# Shaping a nanobody against a Ralstonia protein

Our target is a probable signal peptide protein from Ralstonia: MKLYAFHRAGRIALIAGSLLAIGQSASSYAAASAPVVPEGYVYRDQLVANASAHCVSIDFKLLSGKTETRHFVDDSYVVLEAKNLGVHYKTANVTFYKSDTQCSGEVLKTKPDVDVSGRFIVFSTSDAS

Our starting nanobody, numbered sequentially along the chain: EVQLVESGGGLVQPGGSLRLSCAASGFTFSRFTNIGWVRRAPGKGEELVARIRADGSDTSYADSVKGRFTISADISKNTAYLQMNSLRVEDTAVYYCARVLGGSGLPGVLYLYWGQGTLVTVSS

Folding the sequences together gives this model.
Amino acid sequence: MKLYAFHRAGRIALIAGSLLAIGQSASSYAAASAPVVPEGYVYRDQLVANASAHCVSIDFKLLSGKTETRHFVDDSYVVLEAKNLGVHYKTANVTFYKSDTQCSGEVLKTKPDVDVSGRFIVFSTSDAS
Amino acid sequence: EVQLVESGGGLVQPGGSLRLSCAASGFTFSRFTNIGWVRRAPGKGEELVARIRADGSDTSYADSVKGRFTISADISKNTAYLQMNSLRVEDTAVYYCARVLGGSGLPGVLYLYWGQGTLVTVSS
């Protein structure tokens, strides 16, 4: 079991999985062809960690013009593989719901243009306030 | 800013007891919040010794501490605790409190935040 240590304020560690798996999801032997990624877009494996006390919805803006909405219950993390999400714009609209387990019903807050370009996307209680 | 502040460490003889506390700020425990205790001993890697879902509904312990350590949480005080009984020399370590995330159907536990640690020394 391996732990990653980061700076105190941004410490993230995986016990059974690894962030190396995010960077190694596609084998070079598969001749994996990455799509063309225009300026302002990203194509990468990402980890979303939701510790905000609220269900969080991200509206990813895909290169195709479609919106891809993903839901993240409180106290969870999800690996978003690039091959499954696709090329998306570097910012997205983010909605915090009153409920911690359902991204439906009363909305606590909506934030436009949230940066979702990083390998790690972390929501904390300060993001919902 | 998220902070986890551990306290209650110290020097204790084998067979003794200590109670560690972990006060959280910058986030509020909900009933679904998972808090864990991780220890690091000299020459060893990190070991998750206990984890609790803050409502008390789900706990787990490392085999090395089962029956001797008890984790608890008090949502109203935004604090987690580790009661350590029947302490042994091999329990000597720095103990860290961590906000821990588990994914449903996921293979592992993500440590999101952790504190600076509190030293526990078990020695004659």

Nothing here is measured in a lab: structures and outcomes alike are computed predictions.

## 1. V109L, L110K and Y111I

We begin with three substitutions in the binder's CDR3 loop: V109L, L110K and Y111I. The predicted outcome for binding is a decline. Val109 and Tyr111 only graze the target, but Leu110 rests against its Leu47 and Tyr77, where a charged lysine may be unwelcome. The mutant cannot be placed reliably, so that remains a guess. The starting design stays our reference, the best so far.

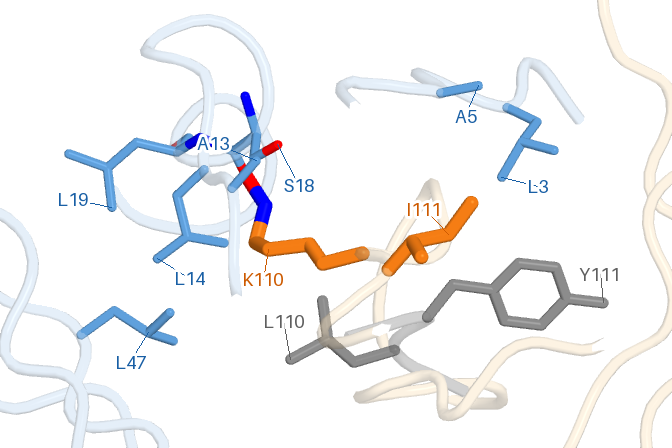
L110K and Y111I near target Leu3, Ala13 and Leu47, with old side chains gray, new ones orange and target residues blue. The close-ups each come from a single predicted structure, whose polar contacts are dashed; the text follows the consensus of the predictions, so the two can differ.

## 2. N34S, Y111L and L112D

N34S, Y111L and L112D appear to impair predicted binding. In the reference, binder Asn34 makes a backbone hydrogen bond to target Asp75, and Leu112 leans on target Ile12. Aspartate would suit that nonpolar neighbor poorly, though again the mutant's placement is uncertain.

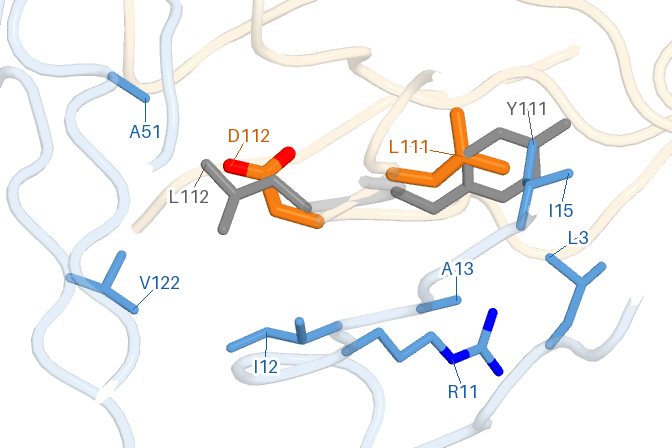
Y111L and L112D, overlaid on the reference pose, near target Arg11, Ile12 and Val122.

## 3. F32Y and Y111M

F32Y and Y111M make the binder superior to the reference in predicted binding. In CDR1, Tyr32 keeps phenylalanine's contact with target Asp100 but not Thr101. Where Tyr111 merely brushed target Ile12, Met111 pairs its backbone with target Tyr4 and Phe6, and framework Trp114 also reaches target Ala13. Flexible methionine may let CDR3 settle along the target's strand. We carry both substitutions forward.

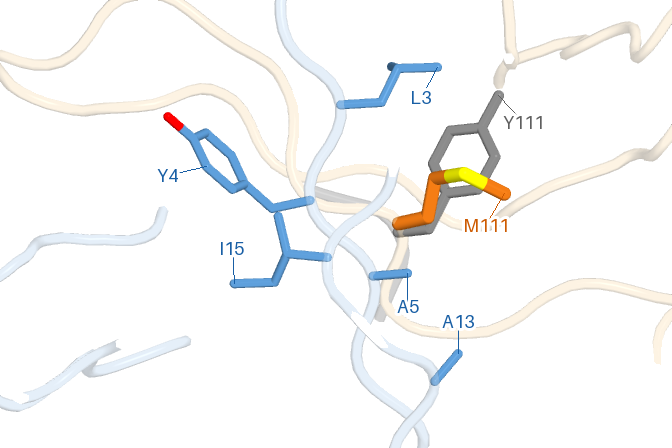
Y111M beside target Leu3, Tyr4 and Ala5.

## 4. G108D and M111Y

If we apply G108D and M111Y, the binder is expected to bind less strongly. Asp108 gains a backbone hydrogen bond to target Tyr77, which glycine only skimmed. But restoring Tyr111 comes with the loss of pairing to target Tyr4 and Phe6, probably the greater cost.

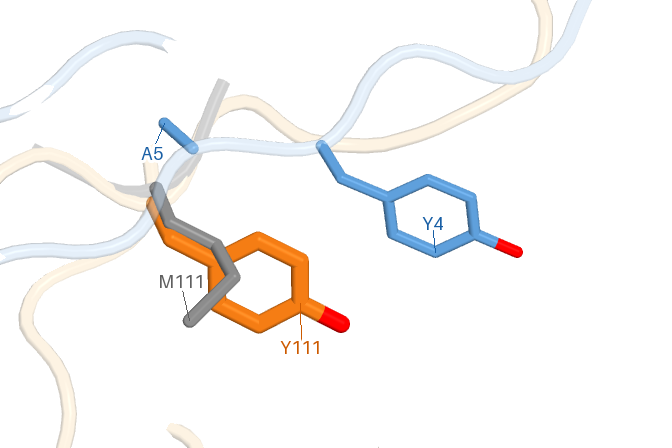
M111Y beside target Tyr4 and Ala5.

## 5. L101V and L110I

L101V and L110I, both in CDR3, make for a worse predicted binder. The shorter Val101 keeps target Asp75 and Ser76 but loses Ala49, while Ile110 keeps target Tyr77 and trades Tyr4 and Ala5 for Leu47. Binder Gly102 and Ser104 also stop pairing with Tyr77's backbone, and new bonds to Asp75 apparently cannot compensate. Branching close to the backbone may distort the loop.

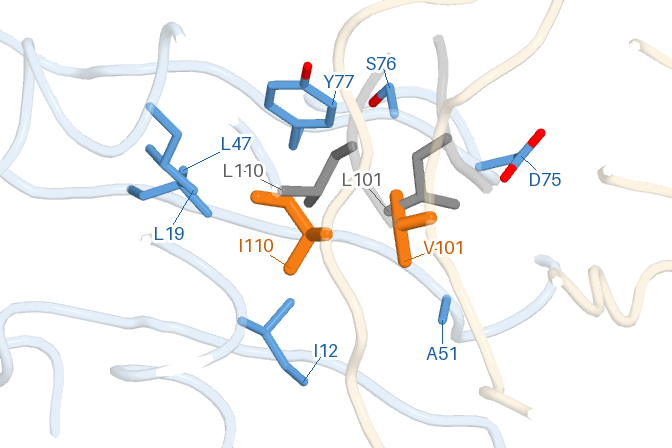
L101V and L110I among target Leu47, Asp75, Ser76 and Tyr77.

## 6. N34R and L112V

Next we introduce N34R and L112V, and the computed outcome is a decline. In CDR1, Arg34 turns a hydrogen bond with target Asp75 into a salt bridge. Yet Val112 loses leucine's light contact with target Phe6, Ala51 and Val122, and binder Gly102 releases target Tyr77. Those losses may outweigh the charge pair.

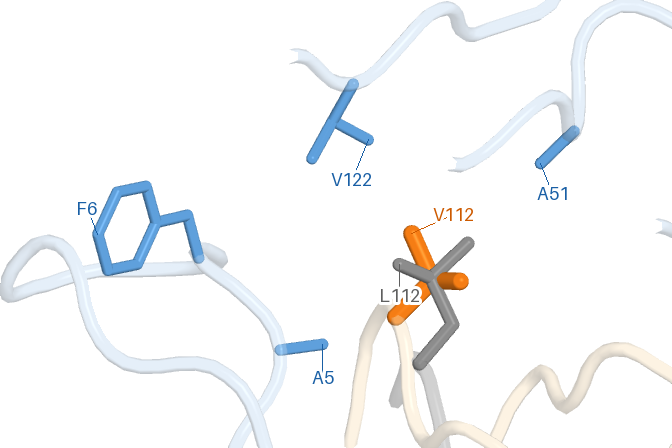
L112V near target Phe6, Ala51 and Val122.

## 7. L106I and V109T

L106I and V109T appear to improve modelled binding. Within CDR3, Ile106 settles against target Tyr77, which leucine hardly reached. Thr109 retains valine's backbone bonds to target Lys2 and Tyr4 and adds contact with Leu3. The gain plausibly comes from closer packing with the pairing preserved. Both substitutions join the reference.

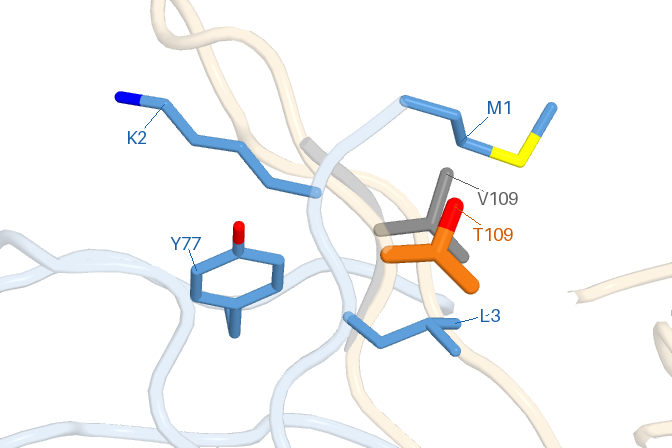
V109T beside target Lys2, Leu3 and Tyr77.

## 8. T109G and M111Y

T109G and M111Y leave the binder inferior to the reference in predicted binding. Both positions lose their backbone bonds along target Lys2, Tyr4 and Phe6, and Tyr111 lies against target Ile15 instead. The binder shifts, and its Gly102 and Ser104 let go of target Tyr77. Glycine's freedom and tyrosine's bulk could each unsettle the loop.

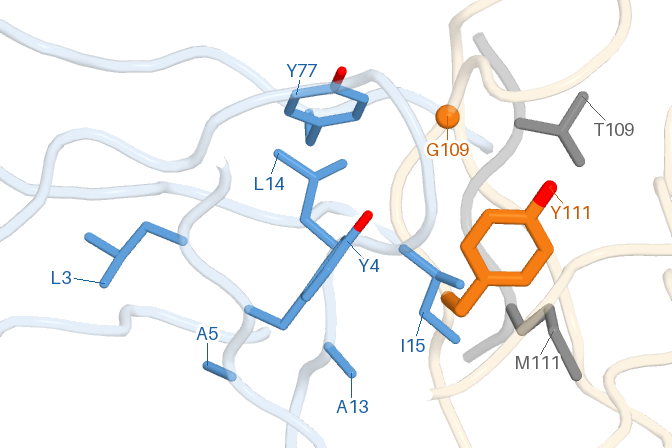
T109G and M111Y near target Leu3, Tyr4 and Ile15.

## 9. Y32R and G103I

With Y32R and G103I, the binder is predicted to hold the target less strongly. Both positions start with faint contacts and gain firmer ones: Arg32 bonds to target Asp74's backbone and meets Asp100, while Ile103 presses on target Tyr77. However, binder Ile106 loses Tyr77, suggesting that the two isoleucines compete for it.

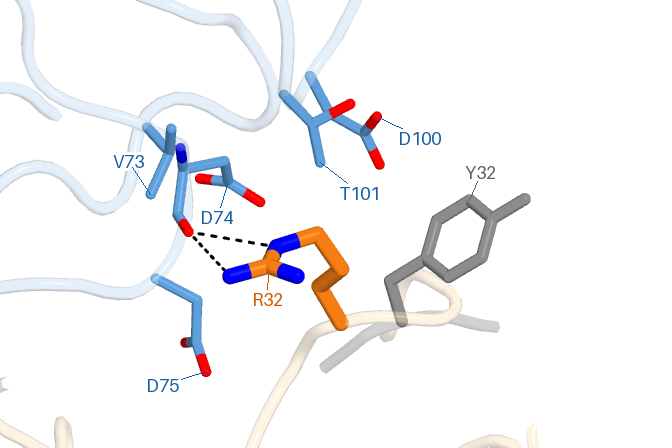
Y32R near target Asp74, Asp75 and Asp100.

## 10. G102N, G103L and L110V

G102N, G103L and L110V make for a far worse predicted binder. In the reference, Gly102 pairs with target Tyr77, Gly103 grazes it, and Leu110 sits against target Tyr4, Leu47 and Tyr77. Replacing both glycines may restrict the loop while valine shortens a hydrophobic anchor, but without a dependable pose, contacts cannot settle the cause.

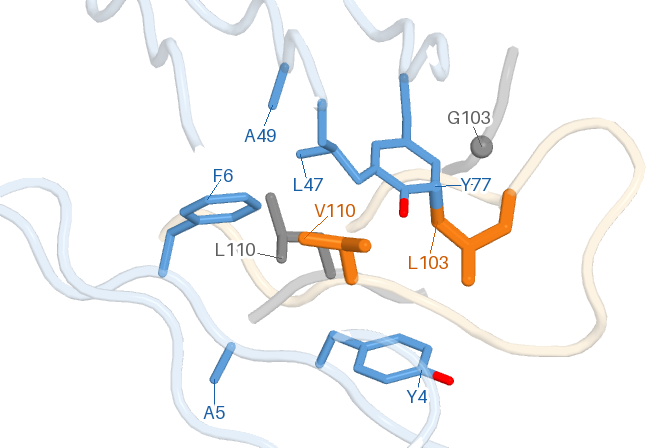
G103L and L110V near target Tyr4, Leu47 and Tyr77.

## 11. T109I and M111Y

Now we make T109I and M111Y, and predicted binding declines. Ile109 gives up threonine's backbone bonds to target Lys2 and Tyr4. Tyr111 touches target Tyr4 but pairs with Ala13 instead of Tyr4 and Phe6. Again a tyrosine here accompanies lost strand pairing, although it never changes alone.

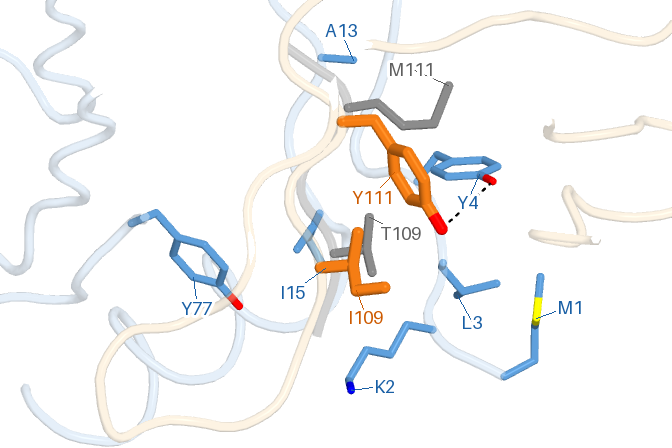
T109I and M111Y near target Lys2, Tyr4 and Ala13.

## 12. L101I and S104I

L101I and S104I appear to impair computed binding. Ile101 keeps leucine's partners and adds target Tyr77. Ile104 preserves serine's backbone bond to Tyr77 and adds target Ser76 and Val78, and binder Arg31 gains a salt bridge to target Asp100. These contacts do not explain the decline.

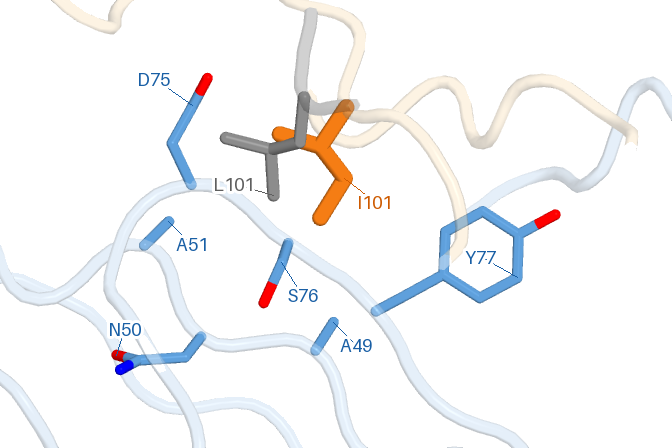
L101I among target Ala49, Asp75, Ser76 and Tyr77.

## 13. S30R, G102F and S104Y

S30R, G102F and S104Y are predicted to make the binder superior to the reference. In CDR1, Ser30 had no lasting contact, whereas Arg30 reaches target Ala53 and forms a salt bridge with Asp100. Phe102 and Tyr104 keep the backbone bonds to target Tyr77, and Tyr104 adds packing against target Val73. Complementary charge and a broader aromatic surface may both help. All three enter the reference.

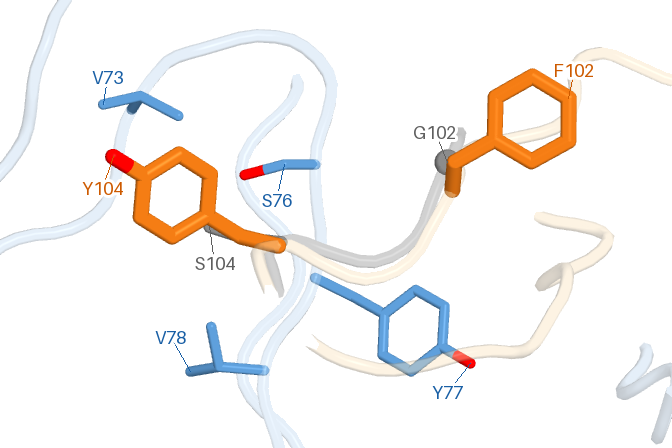
G102F and S104Y near target Val73, Ser76 and Tyr77.

## 14. T109I and Y113L

If we introduce T109I and Y113L, the binder is expected to bind far less strongly. In this reference, Thr109 touches the target only lightly, as does its replacement. Tyr113, closing CDR3, brushes target Phe6 and Ser124, while leucine finds no stable partner. The binder shifts, bringing framework Glu46 against target Tyr4, so the original residues may help position the loop.

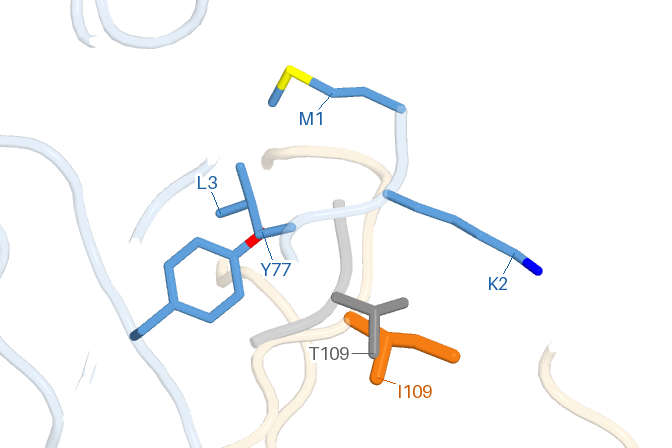
T109I near target Met1, Leu3 and Tyr77.

## 15. Y32F and G108P

Y32F and G108P make for a far worse binder in the prediction. Without tyrosine's hydroxyl, Phe32 loses the hydrogen bonds to target Asp74 and Asp100. Pro108 meets target Tyr4 and bonds through its backbone to Tyr77, which glycine only grazed, but binder Ile106 loses Tyr77. The missing hydroxyl, proline's rigidity or both could be responsible. The reference stands.

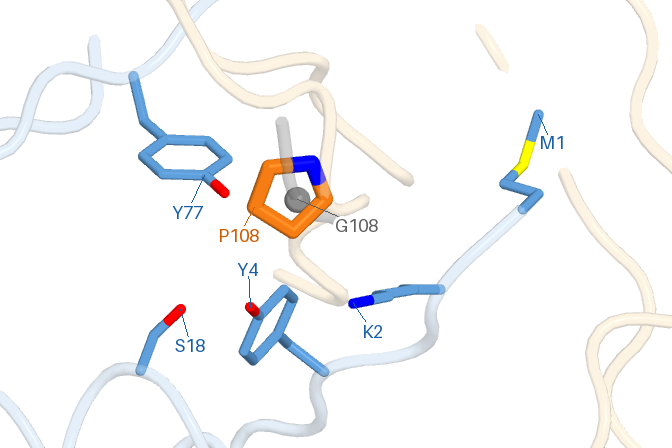
G108P near target Tyr4 and Tyr77.

## What this target wants

The best design carries S30R, F32Y, G102F, S104Y, L106I, V109T and Y111M, and is predicted to bind far better than the start, with a confidently modelled interface: EVQLVESGGGLVQPGGSLRLSCAASGFTFRRYTNIGWVRRAPGKGEELVARIRADGSDTSYADSVKGRFTISADISKNTAYLQMNSLRVEDTAVYYCARVLFGYGIPGTLMLYWGQGTLVTVSS

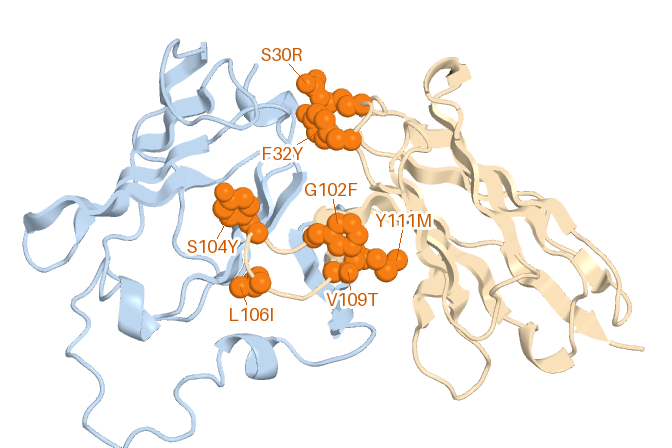
The final complex, with the target pale blue, the binder pale orange and side chains that differ from the start as orange spheres.

The predictions favor a CDR3 that pairs its backbone with two target strands, at Tyr77 through binder positions 102 and 104, and at Phe6 through position 111. Aromatic residues fit at 102 and 104, and flexible methionine at 111. Around them, hydrophobic side chains are favored: Leu101 on target Ala49 and Ser76, Ile106 and Leu110 on target Tyr77, Leu112 on target Phe6 and Val122, and Trp114 on target Ala5.

For the target's acidic Asp74, Asp75 and Asp100, the predictions favor positive charges and hydrogen bond donors, supplied by binder Arg30, Arg99 and Tyr32.

They disfavor mutants that restore Tyr111, replace the leucines at 101, 110 or 112, alter Gly103, Gly108, Thr109 or Tyr113, or gain contacts at the expense of backbone pairing. Because every substitution comes with others, each single-position preference remains an inference.